The target is a bacterial ATPase.

Target sequence: MTTQGMTAAEKIRAKAARAKQHQEQTEPDSARPVPSAAAPHVKPIRSTVDLLPVKHASFKAWCGETAVMIGRARVTTQDVIRVLVDRLLTDETLARKVRDDLRKQ

Starting binder: ADDDDDDDDASIFAKIIRAIARAISNAFGDDDDDGGDDDDVVRFTIEFEIPIDDDDDLDDDKIEQIKRLANSLQNVLVDLVISSS

This is the structural model for those sequences.
């Protein structure tokens, strides 16, 4: 932050840089990537979601049957949920159906 | 004509659903690889962020509604899979 011990040529550059620095530093917030306006407008929520054991078992059974049907050694519940969620987030038709189902609940 | 309000009402709901869905997807990574002998209760811990209006903090009733929505979303997703038969 301090520049001391400059030669005469660097003193001249420092003066020019100060004039330009005055220009840049009068823009005090133009390079602030974390402005206070980006304060979190979100609330973090931690929750638990429970799945009925019978549904979880049916889901695992479905995964096992699906692995056989598509010729894979294993299909996990994580694999399936990840694909389904990815489609939910990118397929508006599915998103609308899920939204309608949630409203019926 | 009297329908100027439907453009973005689903947007807030969609954002909440998106946040919950991503959290559910992450949580399943911890569940499936356990070997699956824990059939007492299948419990997932999820963390997600909800957009806050300029009102004030979400009160406890709203937070509970959002937590119920998360549970409903997980059940809808699983039902989509297992009801394919």
């Amino acid at each position: 932050m301090t520049t001391q011990g400059m030669t005469a040529a660097e003193k001249i550059r420092a003066k020019a840089a100060r004039a330009k620095q005055h220009q840049e530093q009068t823009e005090p917030d133009s390079a602030r990537p974390v402005p206070s306006a980006a304060a979190p407008h979100v609330k973090p929520i931690r929750s638990t979601v429970d799945l009925l054991p019978v549904k979880h078992a049916s889901f695992k059974a479905w995964c096992g049957e699906t692995a056989v049907m598509i010729g894979r050694a294993r299909v996990t519940t994580q694999d399936v949920i990840r694909v389904l969620v990815d489609r939910l987030l990118t397929d508006e038709t599915l998103a609308r159906k899920v939204r309608d189902d949630l409203r019926k609940q | 004509a009297d329908d100027d309000d439907d453009d973005d009402d689903a947007s807030i709901f969609a954002k909440i659903i998106r946040a919950i869905a991503r959290a559910i997807s992450n949580a399943f990574g911890d569940d499936d690889d356990d070997g699956g002998d824990d059939d007492d209760v299948v419990r997932f811990t999820i963390e997600f962020e909800i957009p806050i209006d300029d009102d004030d903090d979400l009160d406890d009733d709203k937070i509970e509604q959002i937590k119920r929505l998360a549970n409903s979303l997980q059940n809808v997703l699983v039902d989509l899979v297992i009801s394919s038969s």

Every structure and every shift in binding described here is a computed prediction, and none has been measured.

Is the variant with A21G, D31N and E49K predicted to be the better binder? No, it is predicted worse, so the starting design remains the baseline. Gly21, in the binder's first helix, gives up most of alanine's contact with target Val85. Asn31, in a loop, gains a hydrogen bond to target His56, and Lys49, on the binder's strand, still rests against target Val42 and Pro44. The lost methyl group may matter, but the changes cannot be separated.

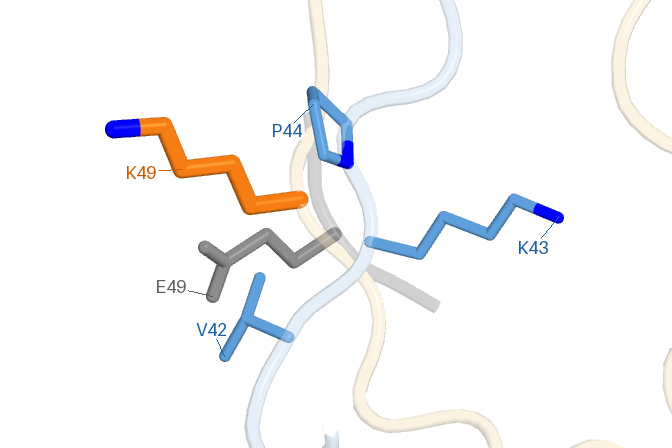
E49K near target Val42, Lys43 and Pro44, with the old binder superimposed on the new pose, the old side chain gray, the new one orange and the target blue. These views use one predicted model apiece and draw its polar contacts as dashes; only those that persist from model to model count as bonds in the text.

Is it true that A10F, D31A and V81T would impair recognition? Yes, the predicted loss is large, and no reliable complex emerges. Binder Ala10 and Asp31 had little contact to lose, but Val81, in the second helix, nestled among target Phe59, Trp62 and Val80. A hydroxyl in that oily patch is a plausible culprit.

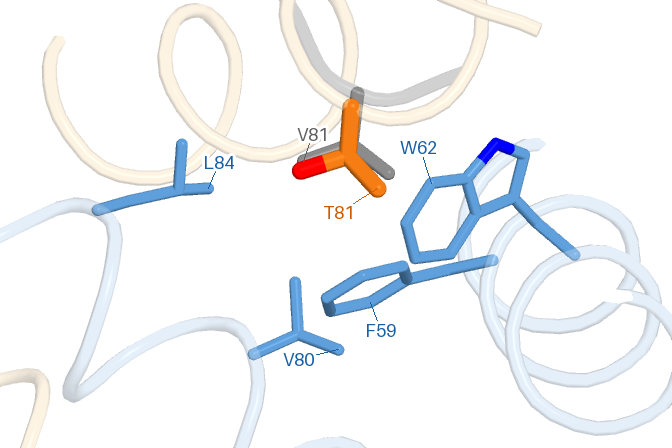
V81T with target Phe59, Trp62, Val80 and Leu84.

Will L73R let the binder engage the target more strongly? No, far less strongly in the prediction, with no dependable pose. Leu73, on the binder's second helix, lay against target Leu102. Arginine probably forces a charge into a place suited to hydrocarbon.

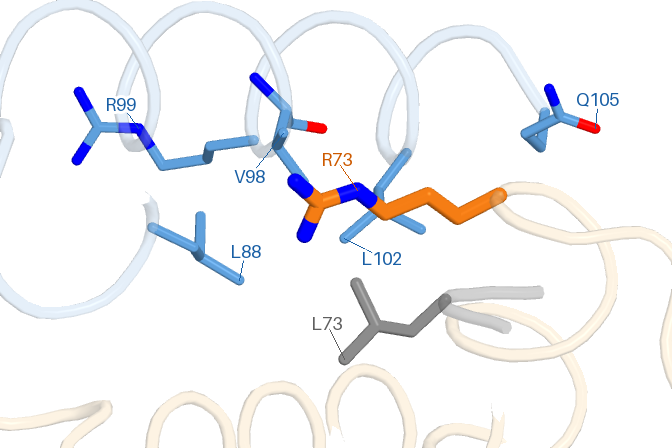
L73R, superimposed on the baseline pose, near target Leu88, Val98 and Leu102.

Are S25Y, D31T and P51Y together expected to enhance or reduce affinity? They are expected to reduce it sharply, leaving the pose uncertain. All three original residues only grazed the target, with first-helix Ser25 facing target Ile81, Arg82 and Val85. Tyrosine may be too large there, though this round cannot establish that.

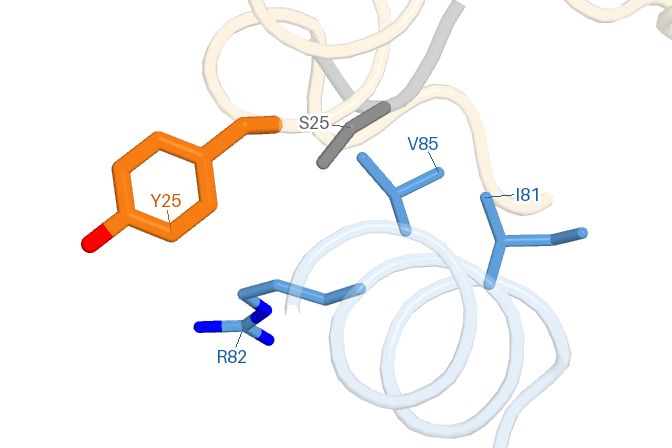
S25Y, superimposed on the baseline pose, beside target Ile81, Arg82 and Val85.

Do R22V, F48M and L77A leave binding intact? No, predicted binding is badly impaired, and the complex cannot be placed reliably. Binder Arg22 was peripheral, but strand residue Phe48 covered target Ile45, and helical Leu77 met target Leu84. Trading a rigid ring for a flexible chain while shortening the leucine probably weakens the hydrophobic core.

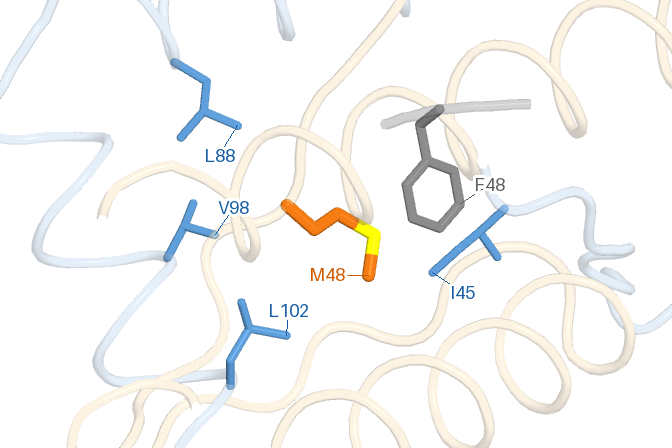
F48M, superimposed on the baseline pose, with target Ile45, Leu88, Val98 and Leu102.

Do D31N, I46T and Q74N cost us anything? Yes, some predicted binding is lost. On the binder's strand, Thr46 adds a hydrogen bond to the backbone of target Ser47 but surrenders isoleucine's packing against Ser47 and Val49. Binder Asn74 still reaches that valine, and Asn31 makes no lasting contact. The new polar bond may not repay the lost nonpolar surface.

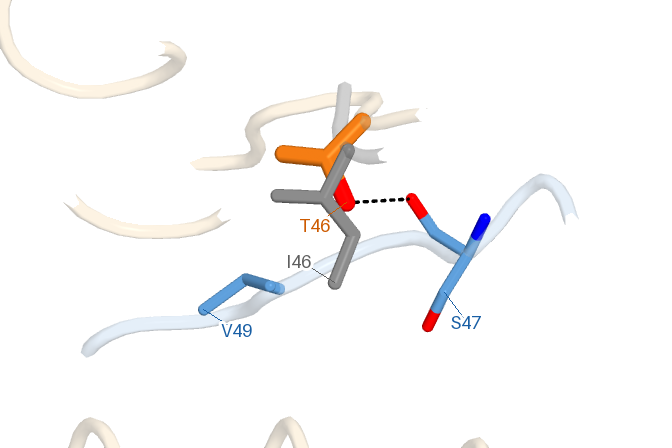
I46T beside target Ser47 and Val49.

Is E49R predicted to give a better binder? No, a far worse one, without a trustworthy pose. Binder Glu49 lay against target Val42 and Pro44, on a strand that also carries Lys43 and Arg46. A positive charge may be unwelcome there, which would also fit the earlier lysine variant.

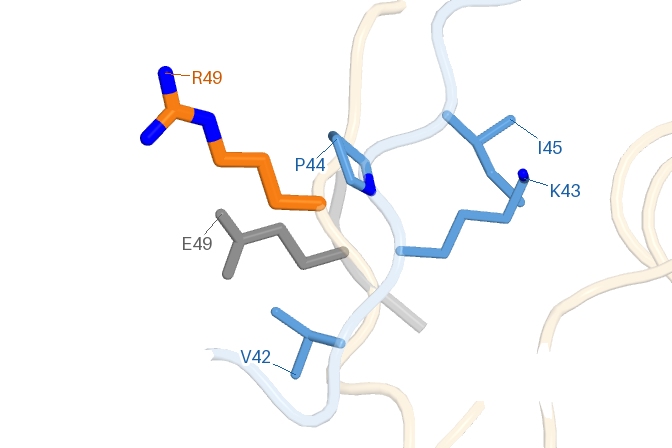
E49R, superimposed on the baseline pose, along target Val42, Lys43, Pro44 and Ile45.

Would I46L impair recognition of the target? No, recognition is predicted to improve, and this becomes the baseline. Leucine keeps the backbone hydrogen bond to target Ser47 and the packing on Val49. Elsewhere, binder Ser25 gains a backbone hydrogen bond to target Gln78, while a few contacts disappear. Moving the side chain's branch outward may improve the fit, but the contacts give no clear explanation.

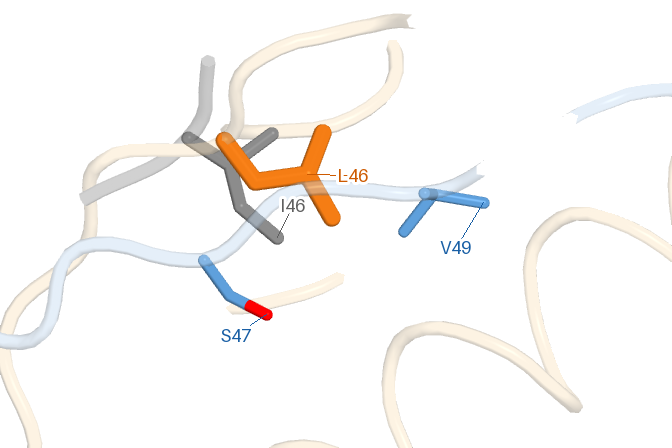
I46L beside target Ser47 and Val49.

Will S25M, I63A and L73F strengthen engagement? No, it is predicted to be much weaker. Binder Met25 adds packing on target Ile81 and Arg82, and Phe73 reaches beyond target Leu102 to Leu88 and Val98. Ala63, in the second helix, loses isoleucine's contact with target Lys43. That gap or the added bulk could be responsible, so extra contacts need not mean a better fit.

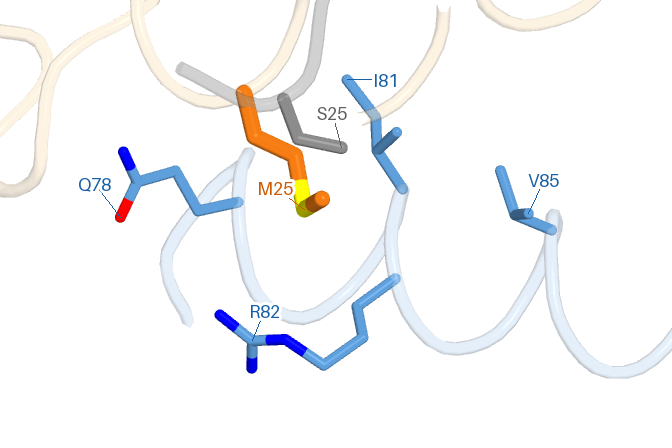
S25M with target Gln78, Ile81, Arg82 and Val85.

Should we expect L46M, E47L and I63V to raise or lower affinity? The expectation is a steep fall. Binder Met46 preserves leucine's contacts, and Val63 shifts from target Lys43 to Ile45. Leu47, on the strand, still touches target Arg46 but cannot form glutamate's salt bridge, which may contribute to the loss.

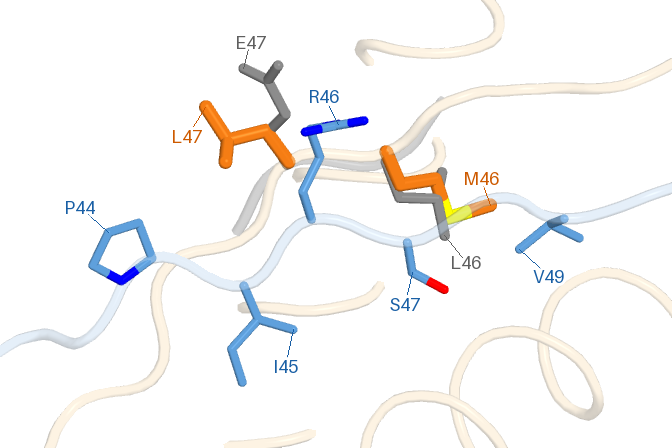
L46M and E47L opposite target Arg46, Ser47 and Val49.

Does binding survive R43E, E47Q and L69M intact? No, it suffers heavily in the prediction. Binder Arg43 formed a salt bridge with target Asp50, whereas glutamate puts two negative charges together. Gln47 gives up the bridge to target Arg46, and helical Met69 loosens the contact with target Leu102. Poorer charge matching along the paired strands is a likely cause.

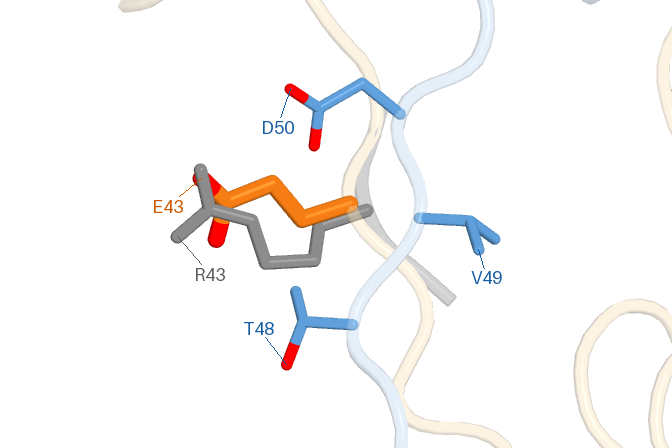
R43E near target Thr48, Val49 and Asp50.

Is there a price for L46T, V76R and S84I? Yes, a large predicted loss of binding, with no credible pose. Binder Leu46 packed against target Val49, and helical Val76 against target Val98 and Asp101, while Ser84 only brushed target Trp62. Putting polar groups at two packing positions may be the problem.

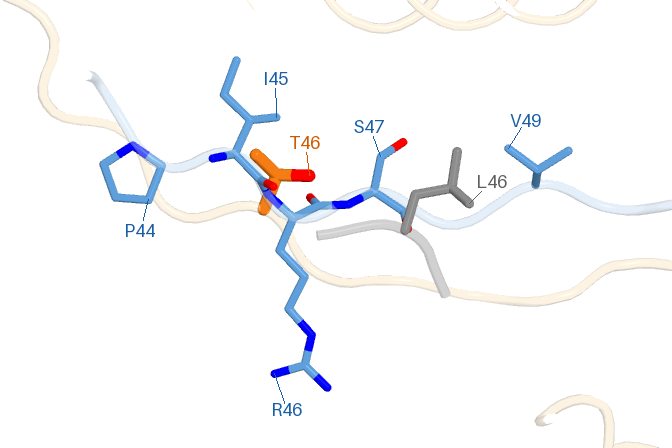
L46T, superimposed on the baseline pose, near target Arg46, Ser47 and Val49.

Is the variant with S25V, G29A and F48Y predicted to bind better? Yes, and it becomes the baseline. Binder Val25 keeps the backbone bond to target Gln78 and now packs against Ile81, Arg82 and Val85. Tyr48 retains the ring's contact with target Ile45, and its hydroxyl can account for a new hydrogen bond to target Ser47. Ala29 remains peripheral but may steady the first helix. Any of the three could contribute.

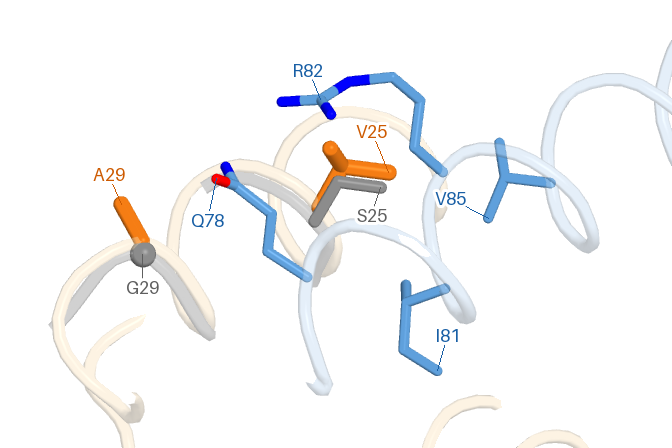
S25V and G29A beside target Gln78, Ile81, Arg82 and Val85.

N26R, S72D and Q74G would impair recognition: true or false? False, the prediction improves, and all three join the baseline. Binder Arg26 skims target Gln78 and Asp72 touches target Gln105, much as their predecessors did. Gly74 largely withdraws from target Val49, while binder Leu46 gains packing on target Ser47 and Thr48, and Asn71 regains a hydrogen bond to the backbone of target Asp50. Removing the glutamine may let the second helix settle closer.

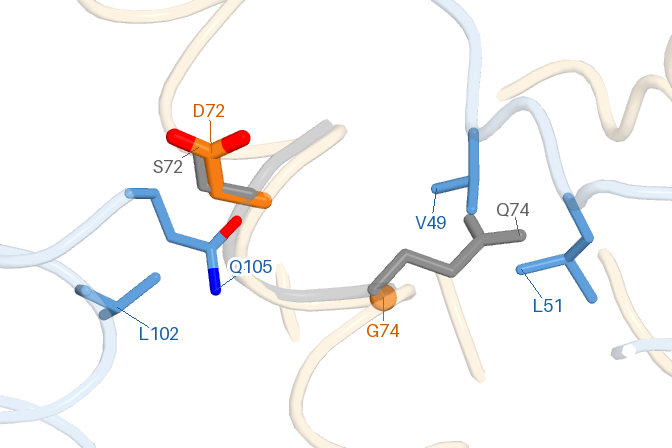
S72D and Q74G with target Val49, Leu51, Leu102 and Gln105.

Will I17M, N71V and D72E tighten the binder's grip? No, the modelled grip is far weaker. Valine's side chain cannot replace Asn71's hydrogen bond to the target backbone. Binder Glu72 loosens the contact with target Gln105, and first-helix Met17 loses a faint one with target Leu88. The missing hydrogen bond is a suspect, although the starting design's successor in the I46L round managed without it.

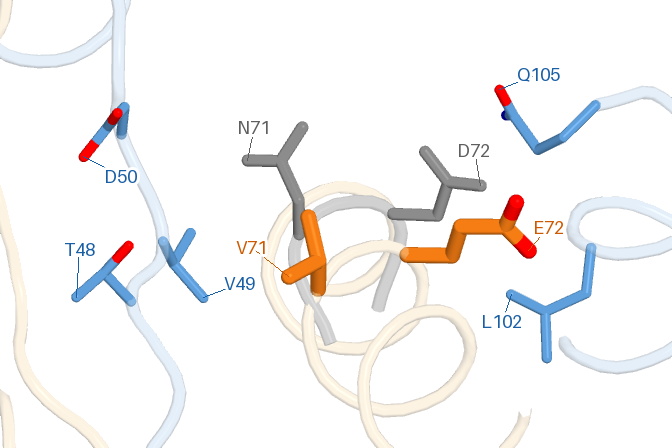
N71V and D72E near target Val49, Asp50, Leu102 and Gln105.

Is V25T expected to enhance or reduce affinity? Neither is expected, so the baseline keeps valine. Binder Thr25 holds the bond to target Gln78 and the contact with Arg82, but loses packing on Ile81 and Val85. Those two contacts therefore seem dispensable, and a compact, branched side chain may be enough.

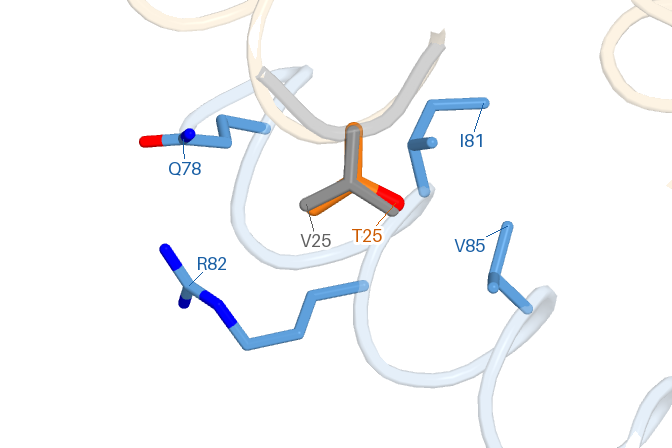
V25T with target Gln78, Ile81, Arg82 and Val85.

Do D7A, I52K and K67R leave binding intact? Yes, predicted binding is essentially untouched, and the baseline stays. Binder position 7 makes no lasting contact either way. Lys52, in a loop, still touches target His41 but loses the backbone bond to it and the packing on Val42 and Lys43. Helical Arg67 trades contact with target Ile45 for a hydrogen bond to the backbone of Arg46, which may offset those losses.

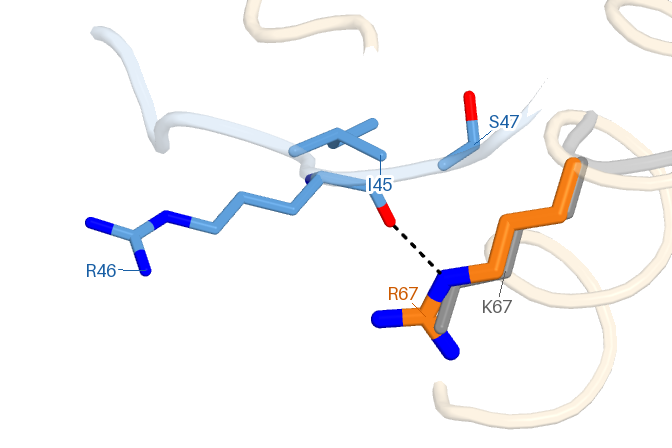
K67R beside target Ile45, Arg46 and Ser47.

Does V81F cost us anything? Yes, predicted binding weakens, so valine stays. Phenylalanine touches the same target residues, Phe59, Trp62, Val80 and Leu84, while binder Asp32 loses its salt bridge to target Arg74. The ring may crowd a site that valine already fills.

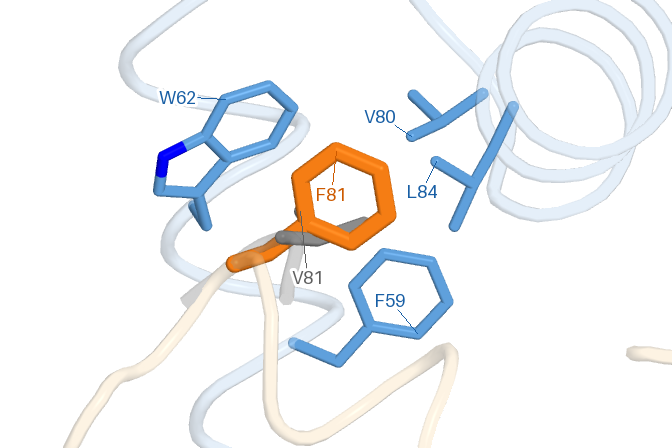
V81F among target Phe59, Trp62, Val80 and Leu84.

The best design overall carries S25V, N26R, G29A, I46L, F48Y, S72D and Q74G. It is predicted to bind far better than the start, with a confidently modelled interface.

Final binder: ADDDDDDDDASIFAKIIRAIARAIVRAFADDDDDGGDDDDVVRFTLEYEIPIDDDDDLDDDKIEQIKRLANDLGNVLVDLVISSS

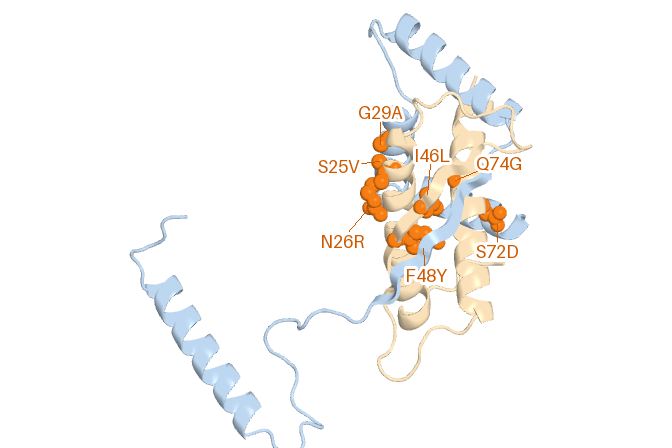
The final complex, with the target pale blue, the binder pale orange and the side chains that differ from the start as orange spheres.

What does this target want? The predictions favor a binder strand paired backbone to backbone with target residues Lys43 to Leu51. Along the binder's strand, they favor leucine at 46, an aromatic ring at 48, arginine at 43 facing target Asp50, and glutamates at 47 and 49. On the binder's helices, they favor nonpolar packing from Phe28, Leu73, Leu77 and Val81, compact valine or threonine at 25, and, less certainly, asparagine at 71 and glycine at 74.

The clearest things to avoid in the binder are arginine at 49 or 73 and phenylalanine at 81, each tested alone. The combined changes also caution against threonine at 46 or 81, bulky residues at 25, and giving up the strand's charge pairing.